The target is a flavin reductase from Alphaproteobacteria.

Target sequence: MPTSFSTIDPKVFWRILGMRAIGGAVVTARGPDGDAGFLALSVTHLTQNPPTLMLSIGKSTSALSAVRASGHFAVNYLPSSFSGLADVFGGRTALKGSDRFADGQWHQLLTGAPILRGAIGAMECRVVEEIERYDSVIVIGEIVNWTFDEGSRPLIYFSGRTLD

Starting minibinder sequence: QVRNYSKGGEAFTDEERAELLERLRELFDEADENGEVSEEAVAVVEALAEDLEAAGPDDGQDDLQNLRYQVYGSPLFTAAFLQ

In silico complex, binder last:
Amino acid sequence: MPTSFSTIDPKVFWRILGMRAIGGAVVTARGPDGDAGFLALSVTHLTQNPPTLMLSIGKSTSALSAVRASGHFAVNYLPSSFSGLADVFGGRTALKGSDRFADGQWHQLLTGAPILRGAIGAMECRVVEEIERYDSVIVIGEIVNWTFDEGSRPLIYFSGRTLD
Amino acid sequence: QVRNYSKGGEAFTDEERAELLERLRELFDEADENGEVSEEAVAVVEALAEDLEAAGPDDGQDDLQNLRYQVYGSPLFTAAFLQ
């Protein structure tokens, strides 16, 4: 057995992460420079007491700037019929920044964070803690509002692309 | 006959990247149907990987992690690079 470990190739890191099925989610926030968001690969629960989730956001992103400025964010779970929206927020189109937020597709509820019309579920969070590590920030958010729409199938990612 | 997709280490424009990512999706579908990875699929993956290596952290760039997931997470990347 080796007594120490080598750092794996960062490209292998992404290949191995691709072996886990991930529900498609868009994390959104409204900042002073407009709406920002990204297709999130890292949203997970932390604890139910209080109801809290965590995710990672890159240090240099407009999404992090918007989350920090507002103190809030939303998590929008995508139905399978929204693969085009996932392409937009996944970097597969030429749309950038606030141009990705089409009129009529988004609304606001409690916090001001953009909420996706037609999401199979959405949660609004207030930021309770930020932890900087490496090139990323771990954001911990208490869930303060929610919606859901039963009957839609989720959009699922596997091996770098959507299933179905 | 395999088209040369490389820009010699220079980053793609947003439009060029979007076009190649759509071509990659088509090539992935073809590989699923045919049971084998084409030379074109390898060439496209290599070009996209070069593009991602040319990209650095930028303020306001929200897509980089997802692009890495889509390219490096693909079994086509395994065929091209991870023997």

All structures and binding effects described here are computed predictions, and none has been measured in an experiment.

The first variant is Q61F/N66K, both in the binder's helix 3. Gln61 only grazes the target's Ser60 and Thr61, while Asn66 hydrogen-bonds to the backbone of target Leu39 and rests against Leu39 and Gly90. Predicted binding with Q61F/N66K worsens sharply, and no reliable complex emerges. A long, charged lysine may be unable to replace a short amide paired with backbone, though the phenylalanine could also contribute. The starting design stays.

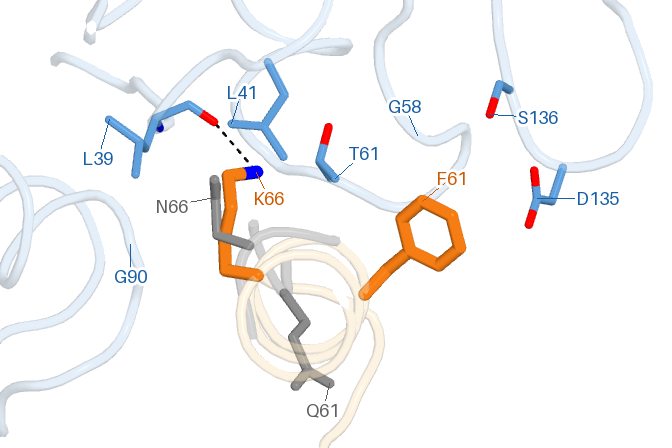
N66K and Q61F near target Leu39, Gly90 and Thr61, with old side chains in gray, new ones in orange and target residues in blue. Only one of the repeated predictions is pictured each time, with dashes for its possible hydrogen bonds; the text goes by what most predictions agree on, which may be fewer bonds.

E22Q/D32S removes negative charge from helix 1, where Glu22 brushes target Arg92 and Asp32 forms a salt bridge with target Arg161. The prediction is a large regression from the best design so far, with no trustworthy placement on the target. Serine cannot supply a charge partner for Arg161, which makes D32S the likelier cause, but the swaps are not separated.

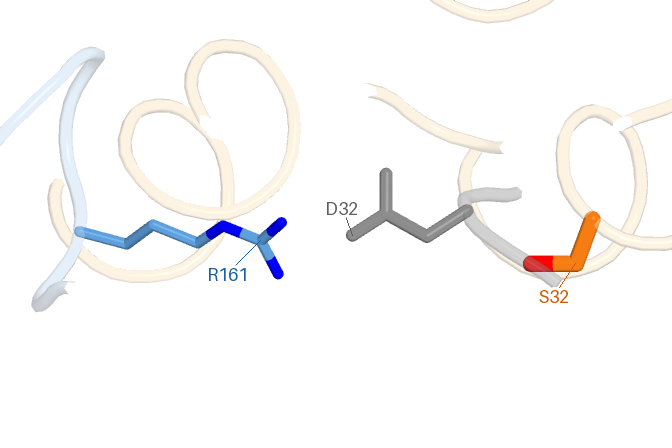
D32S beside target Arg161, with the variant overlaid on the earlier design's pose.

D62G/Y69K changes helix 3. Asp62 hydrogen-bonds to the target's Ser62 and Ala63 and pairs with its Arg100. Tyr69 lies against target Trp14, Leu41, Tyr157 and Gly160, and hydrogen-bonds to the backbone of Phe158 and Gly160. Modelled binding deteriorates severely, leaving the bound position uncertain. Glycine gives up the polar contacts and tends to loosen a helix, while lysine brings positive charge to an arginine-rich surface. Either could matter.

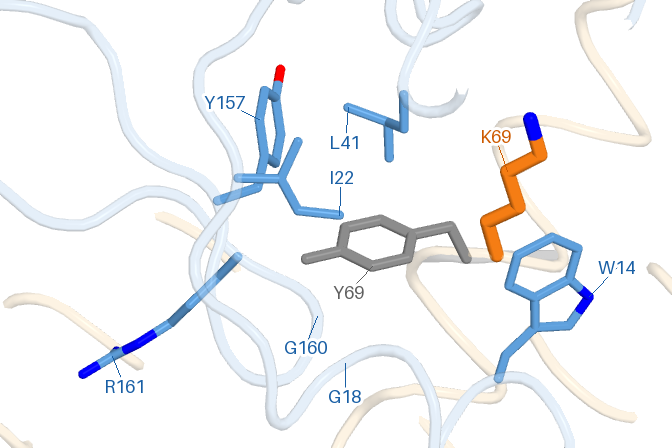
Y69K among target Trp14, Leu41, Tyr157, Gly160 and Arg161.

In G60A/R68L, the binder's loop residue Gly60 has no lasting target contact, and Arg68 in helix 3 leans on target Trp14. The pair renders the binder less potent in the prediction. Leu68 still meets Trp14 and Ala60 stays clear of the target, but binder Asp14 loses its salt bridge to Lys96. Alanine may restrict the loop, or a long, charged side chain may suit the tryptophan better than a branched one.

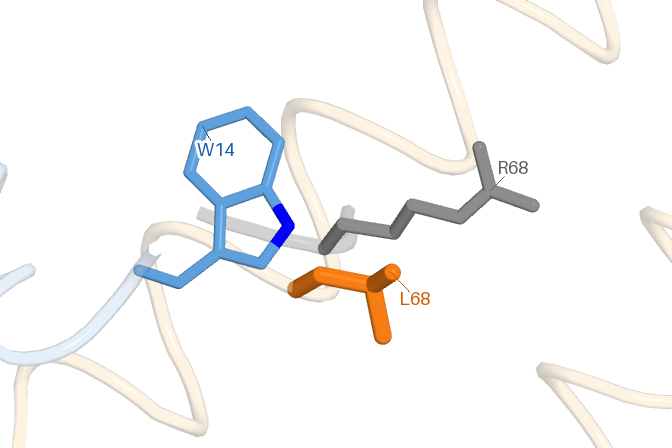
R68L beside target Trp14.

A18D/Q65G replaces Ala18 in helix 1, which sits against target Thr93, and Gln65 in helix 3, which touches target Trp14. Swapped into the best design so far, the change greatly impairs predicted binding, and no dependable pose is found. Aspartate may be too polar for the spot alanine fills, and glycine both removes a side chain from Trp14 and favors helix formation less.

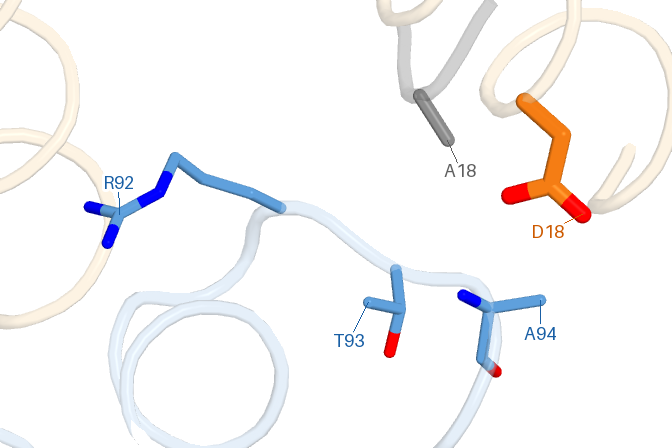
A18D near target Arg92, Thr93 and Ala94.

E22K/Q61R puts positive charge at Glu22, on the fringe of target Arg92, and at Gln61, which skims target Ser60 and Thr61. Predicted binding holds. Lys22 makes no persistent contact, Arg61 only brushes Thr61 and Lys96, and binder Ala18 now touches Arg92. Both positions seem peripheral in this pose, and tolerance of a charge reversal at 22 adds to the suspicion on D32S earlier. The swaps are not kept.

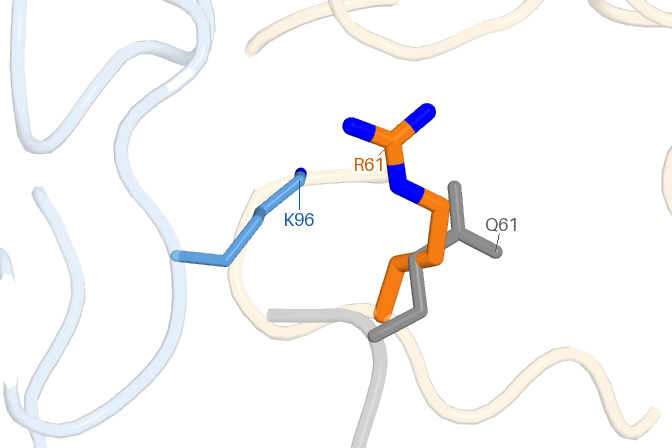
Q61R near target Lys96.

A18D/N66Q/L67K/Y69F alters Ala18, next to target Thr93, along with the middle of helix 3. There Asn66 bonds to the target's Leu39 backbone, Leu67 covers its Gly91, and Tyr69 reaches its Trp14 and the backbone of Phe158 and Gly160. The computed result is a steep regression, without a credible complex. Glutamine lengthens the amide, lysine charges a nonpolar contact, and phenylalanine lacks the hydroxyl. A18D and a longer residue at 66 both recur from earlier setbacks, but neither is isolated.

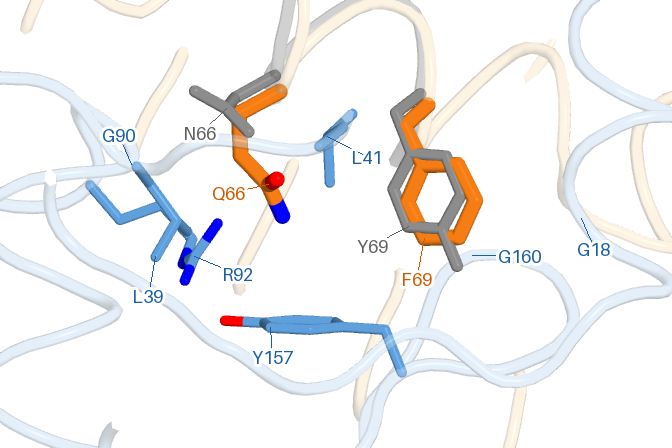
Y69F and N66Q near target Leu39, Leu41, Gly90, Tyr157 and Gly160.

L21M/Q65D changes Leu21 in helix 1, which lies against target Arg92 and hydrogen-bonds to it through its own backbone, and Gln65, beside target Trp14. Predicted binding of the target improves. Met21 keeps the Arg92 contact without the hydrogen bond, and Asp65 still touches Trp14. Binder Gln61 and Asp62 gain backbone hydrogen bonds to target Ser60 and Thr61, and Asn66 reaches Leu41, although binder Pro75 leaves Arg15. Helix 3 may be seating more closely. Both swaps are carried forward.

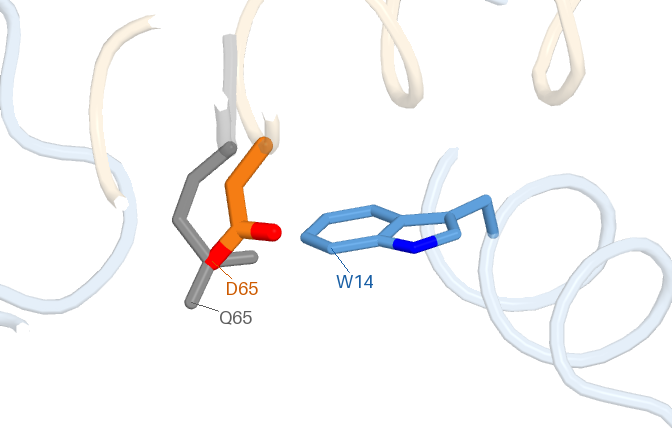
Q65D beside target Trp14.

In D14S/D62E, Asp14 of helix 1 touches target Ala94 and forms a salt bridge with Lys96. Asp62 now lies against target Phe38 and Thr61, hydrogen-bonding to Thr61 and the Gly58 backbone. The pair makes the binder less potent in the model. Ser14 scarcely reaches Lys96. Glu62 keeps the packing and the Gly58 bond but loses the bonds to Thr61, and binder Asp63 loses its salt bridge to Arg100. Aspartate's length probably suits this site better, though the smaller contact at 14 may also count.

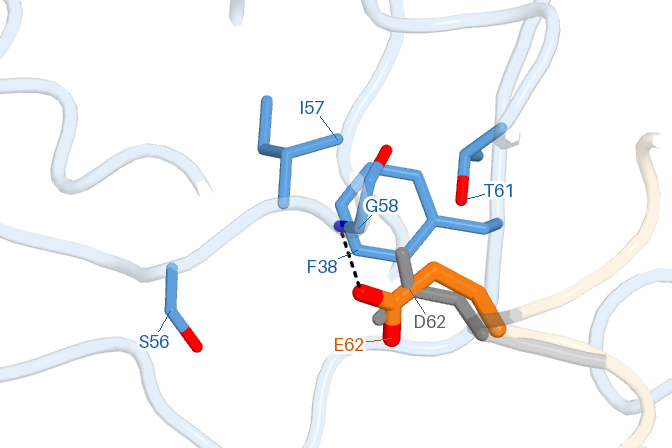
D62E among target Phe38, Ser56, Ile57, Gly58 and Thr61.

E53L/S74D replaces Glu53 in helix 2, a salt-bridge partner of target Lys11, and the loop residue Ser74, which grazes target Arg15 and Ser159. The change strongly impairs predicted binding. Leu53 has no stable contact, while Asp74 pairs with Arg161. In helix 1, Ala18 leaves target Thr93, Arg25 loses its salt bridge to Asp87, and Arg17 comes close to the similarly charged Lys96. The new ion pair may come at the cost of shifting the binder.

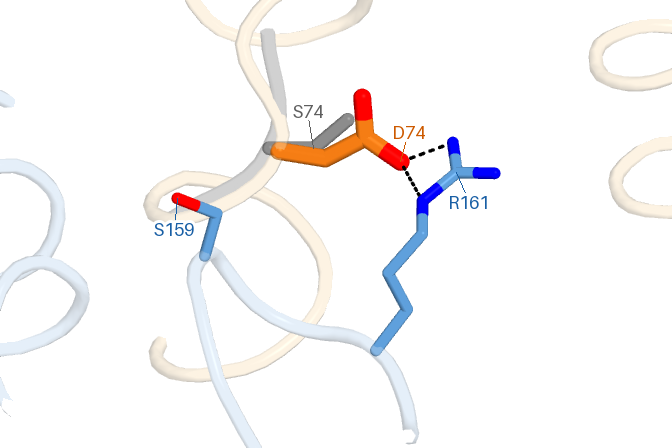
S74D near target Ser159 and Arg161.

D14F/Y69E exchanges Asp14, against target Ala94 and Lys96, and Tyr69, which here spans target Trp14, Gly18, Leu41, Tyr157 and Gly160. Computed binding with D14F/Y69E holds. Phe14 touches both of the old partners without a salt bridge, and Glu69 retains only Trp14 and Leu41. The contacts do not readily explain this tolerance. The swaps may offset each other, but neither the acid at 14 nor the ring at 69 appears indispensable. The variant is set aside.

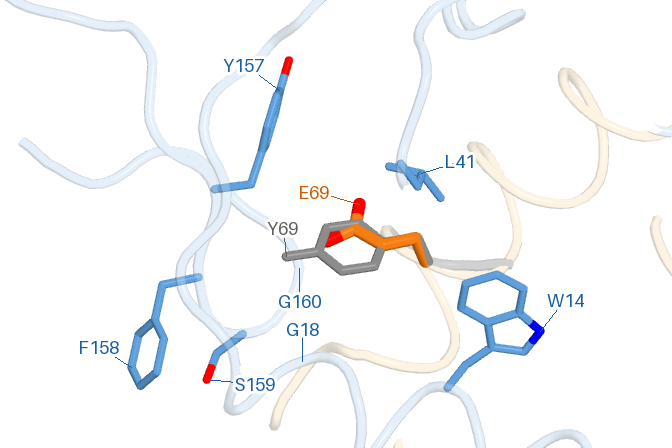
Y69E among target Trp14, Gly18, Leu41, Tyr157 and Gly160.

G73E/F77E places acids at Gly73, whose backbone hydrogen-bonds to target Arg15 at the end of helix 3, and at Phe77, which lies on target Lys11 from helix 4. The prediction is a major regression, with no convincing bound arrangement. Nearby positive charges are evidently not enough to favor these acids. Position 73 may lack room for a side chain, and Lys11 may be better served by a ring along its aliphatic stem.

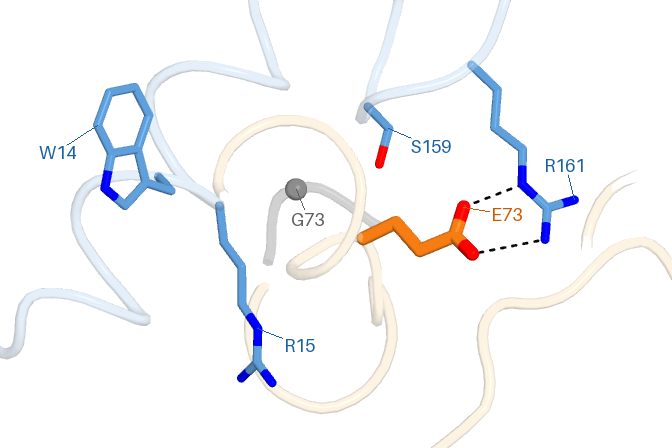
G73E near target Trp14, Arg15, Ser159 and Arg161.

M21F/E53A/Q61Y/D65Q involves Met21 on target Arg92, Glu53 paired with Lys11, and Asp65 on Trp14. It also changes Gln61, which now rests on target Gly58 and Asp135 and bonds through its backbone to Ser60. Modelled binding deteriorates. Phe21 merely brushes Gly91, Ala53 loses contact, and Gln65 stays on Trp14. Tyr61 trades the Ser60 bond for one to Asp135. Binder Asp14 leaves Ala94 and Lys96 while Phe28 and Asp32 meet Arg92, suggesting that helix 1 has moved, perhaps to accommodate the ring at 21.

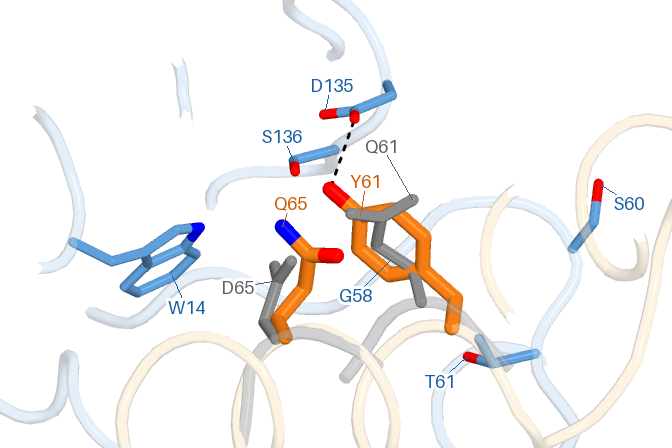
Q61Y and D65Q near target Trp14, Gly58, Ser60 and Asp135.

D32Y/R68K revisits Asp32, paired with target Arg161, and Arg68, against target Trp14. The swaps render the binder far less potent in the prediction. Tyr32 touches Arg161 without a salt bridge, and Lys68 keeps the Trp14 contact. Binder Asp14 also leaves Ala94, and Glu53 parts from Lys11. As with serine at 32, losing the acid is a plausible cause, especially since the change at 68 preserves charge.

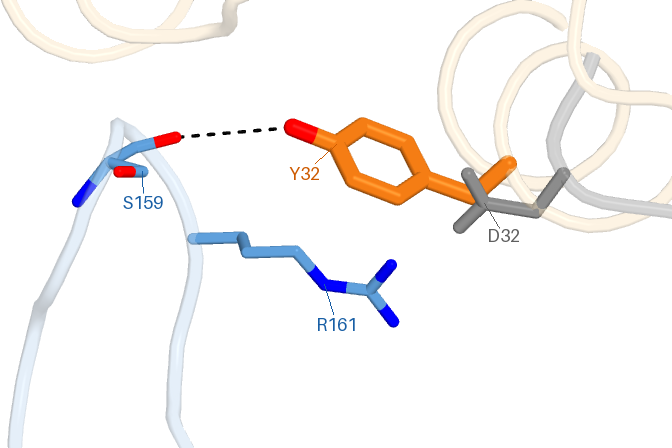
D32Y near target Ser159 and Arg161, with the old binder overlaid on the new pose.

F28Q/Q70M changes Phe28 in helix 1, against target Arg161, and Gln70 in helix 3, which touches target Arg92 and hydrogen-bonds to the Gly160 backbone. Swapped into the best design so far, the pair boosts predicted binding. Gln28 stays on Arg161, while Met70 spreads across Arg92, Tyr157, Gly160 and Arg161. Flexible nonpolar packing may be worth more here than the hydrogen bond. Binder Arg25 also moves away from the like charge of Arg92. It loses its salt bridge to Asp87, as Glu53 does to Lys11, so neither bridge seems essential. Both swaps are kept.

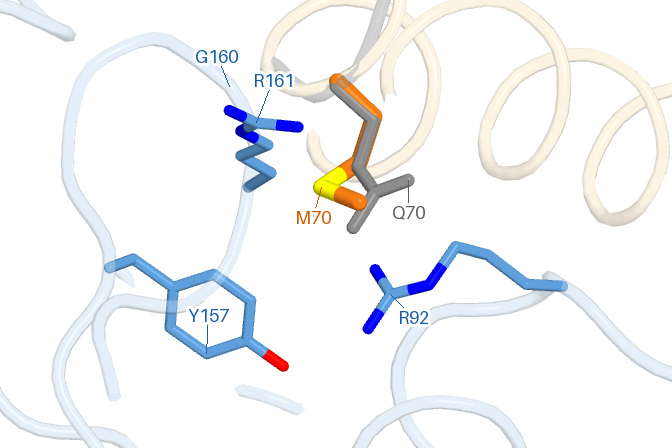
Q70M among target Arg92, Tyr157, Gly160 and Arg161.

L20A/M21L/R68K/F77Y alters Leu20, which has no regular target contact, and Met21, Arg68 and Phe77, which lie on target Arg92, Trp14 and Lys11 respectively. Predicted binding improves. Each new residue keeps its predecessor's partner, and Ala20 remains off the interface. Binder Tyr69 regains its bond to the Phe158 backbone and Pro75 meets Arg15 and Ser159, while Glu15, Ala18 and Met70 shed some packing. A small repositioning may explain the gain, with no single swap identifiable as its source. Lys68 is evidently acceptable, which points back to D32Y in the earlier pairing. All four swaps are carried forward.

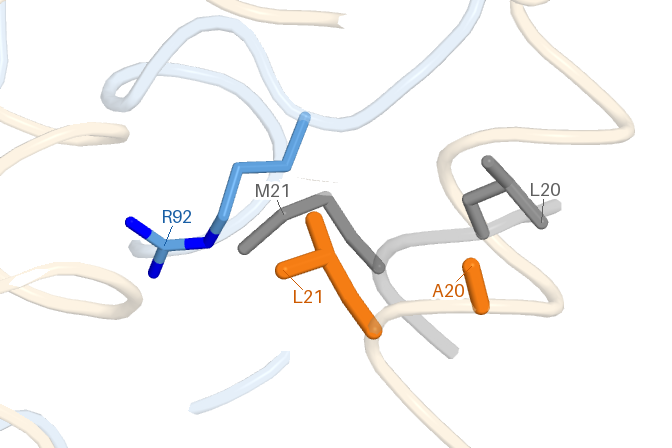
M21L and L20A near target Arg92.

E22A/N34T changes two helix 1 residues that have no sustained contact with the target. The prediction shows essentially no change from the best design so far. Neither Ala22 nor Thr34 engages the target, and binder Gln61 loses its packing on Asp135 at little apparent cost. These positions probably contribute little to binding, and the swaps are not adopted.

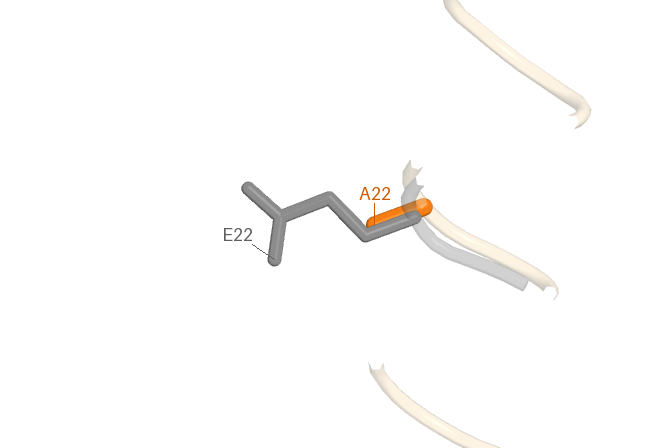
E22A, with no target residue close enough to be drawn.

In D14P/D58T/Q61H/T78L, Asp14 and the loop residue Asp58 both form salt bridges with target Lys96. Gln61 hydrogen-bonds to target Ser60, Asp135 and Ser136, and Thr78 in helix 4 to target Arg15. Computed binding deteriorates. Pro14 touches only Ala94 and Thr58 loses contact, stripping Lys96 of these partners. His61 loses the Ser136 bond, Leu78 meets Arg15 without a hydrogen bond, and binder Leu82 leaves Lys11 and Val12. The combined loss of polar contacts is a likely reason.

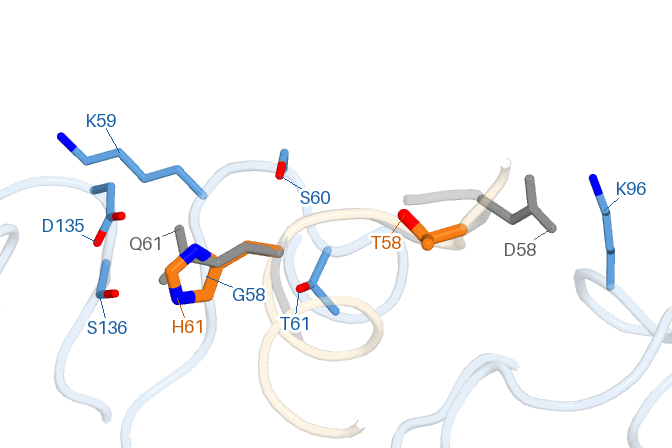
Q61H and D58T near target Gly58, Ser60, Lys96, Asp135 and Ser136.

The best design overall is the one reached with L20A/M21L/R68K/F77Y. It differs from the start by L20A/F28Q/Q65D/R68K/Q70M/F77Y, with position 21 back to leucine. It is predicted to bind far better than the starting design, and its interface is modelled with confidence.

Final sequence: QVRNYSKGGEAFTDEERAEALERLRELQDEADENGEVSEEAVAVVEALAEDLEAAGPDDGQDDLDNLKYMVYGSPLYTAAFLQ

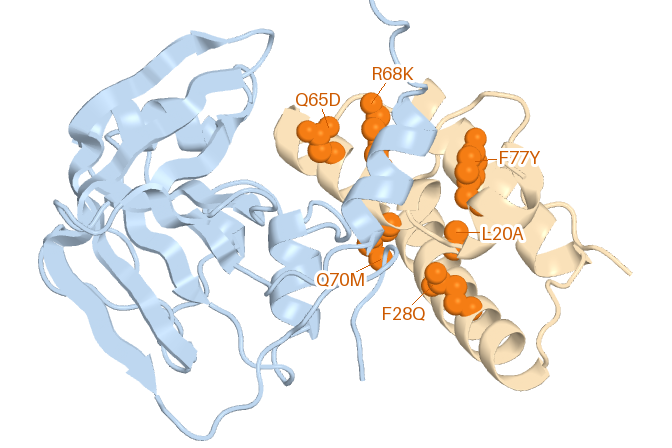
The whole final complex, with the target in pale blue, the binder in pale orange and side chains that differ from the start as orange spheres.

The predictions favor a binder whose helix 3 carries the interface, although swaps made in groups leave individual preferences tentative. Short polar side chains suit positions 62 and 66, with aspartate against the target's Gly58 and Thr61 and asparagine at its Leu39 backbone. Glutamine at 61 bonds to target Asp135 and Ser136. Binder Asp65, Lys68, Tyr69 and Tyr72 surround target Trp14, with tyrosine at 69 making broad contact without being strictly required. Leucine or methionine at 21 and methionine at 70 suit target Arg92, while Gly73 and Thr78 bond to its Arg15 and an aromatic ring at 77 lies on its Lys11.

Around this core, the predictions favor acids where they meet the target's positive charges, particularly Asp32 at Arg161, along with Asp14 and Asp58 at Lys96. Added negative charge is not a general remedy, since variants with acids at 18, 73, 74 or 77 all fare much worse in the model. The predictions also argue against lengthening 62 or 66, putting glycine at 62 or 65, placing a ring at 21 or 61, and removing the acid at 32.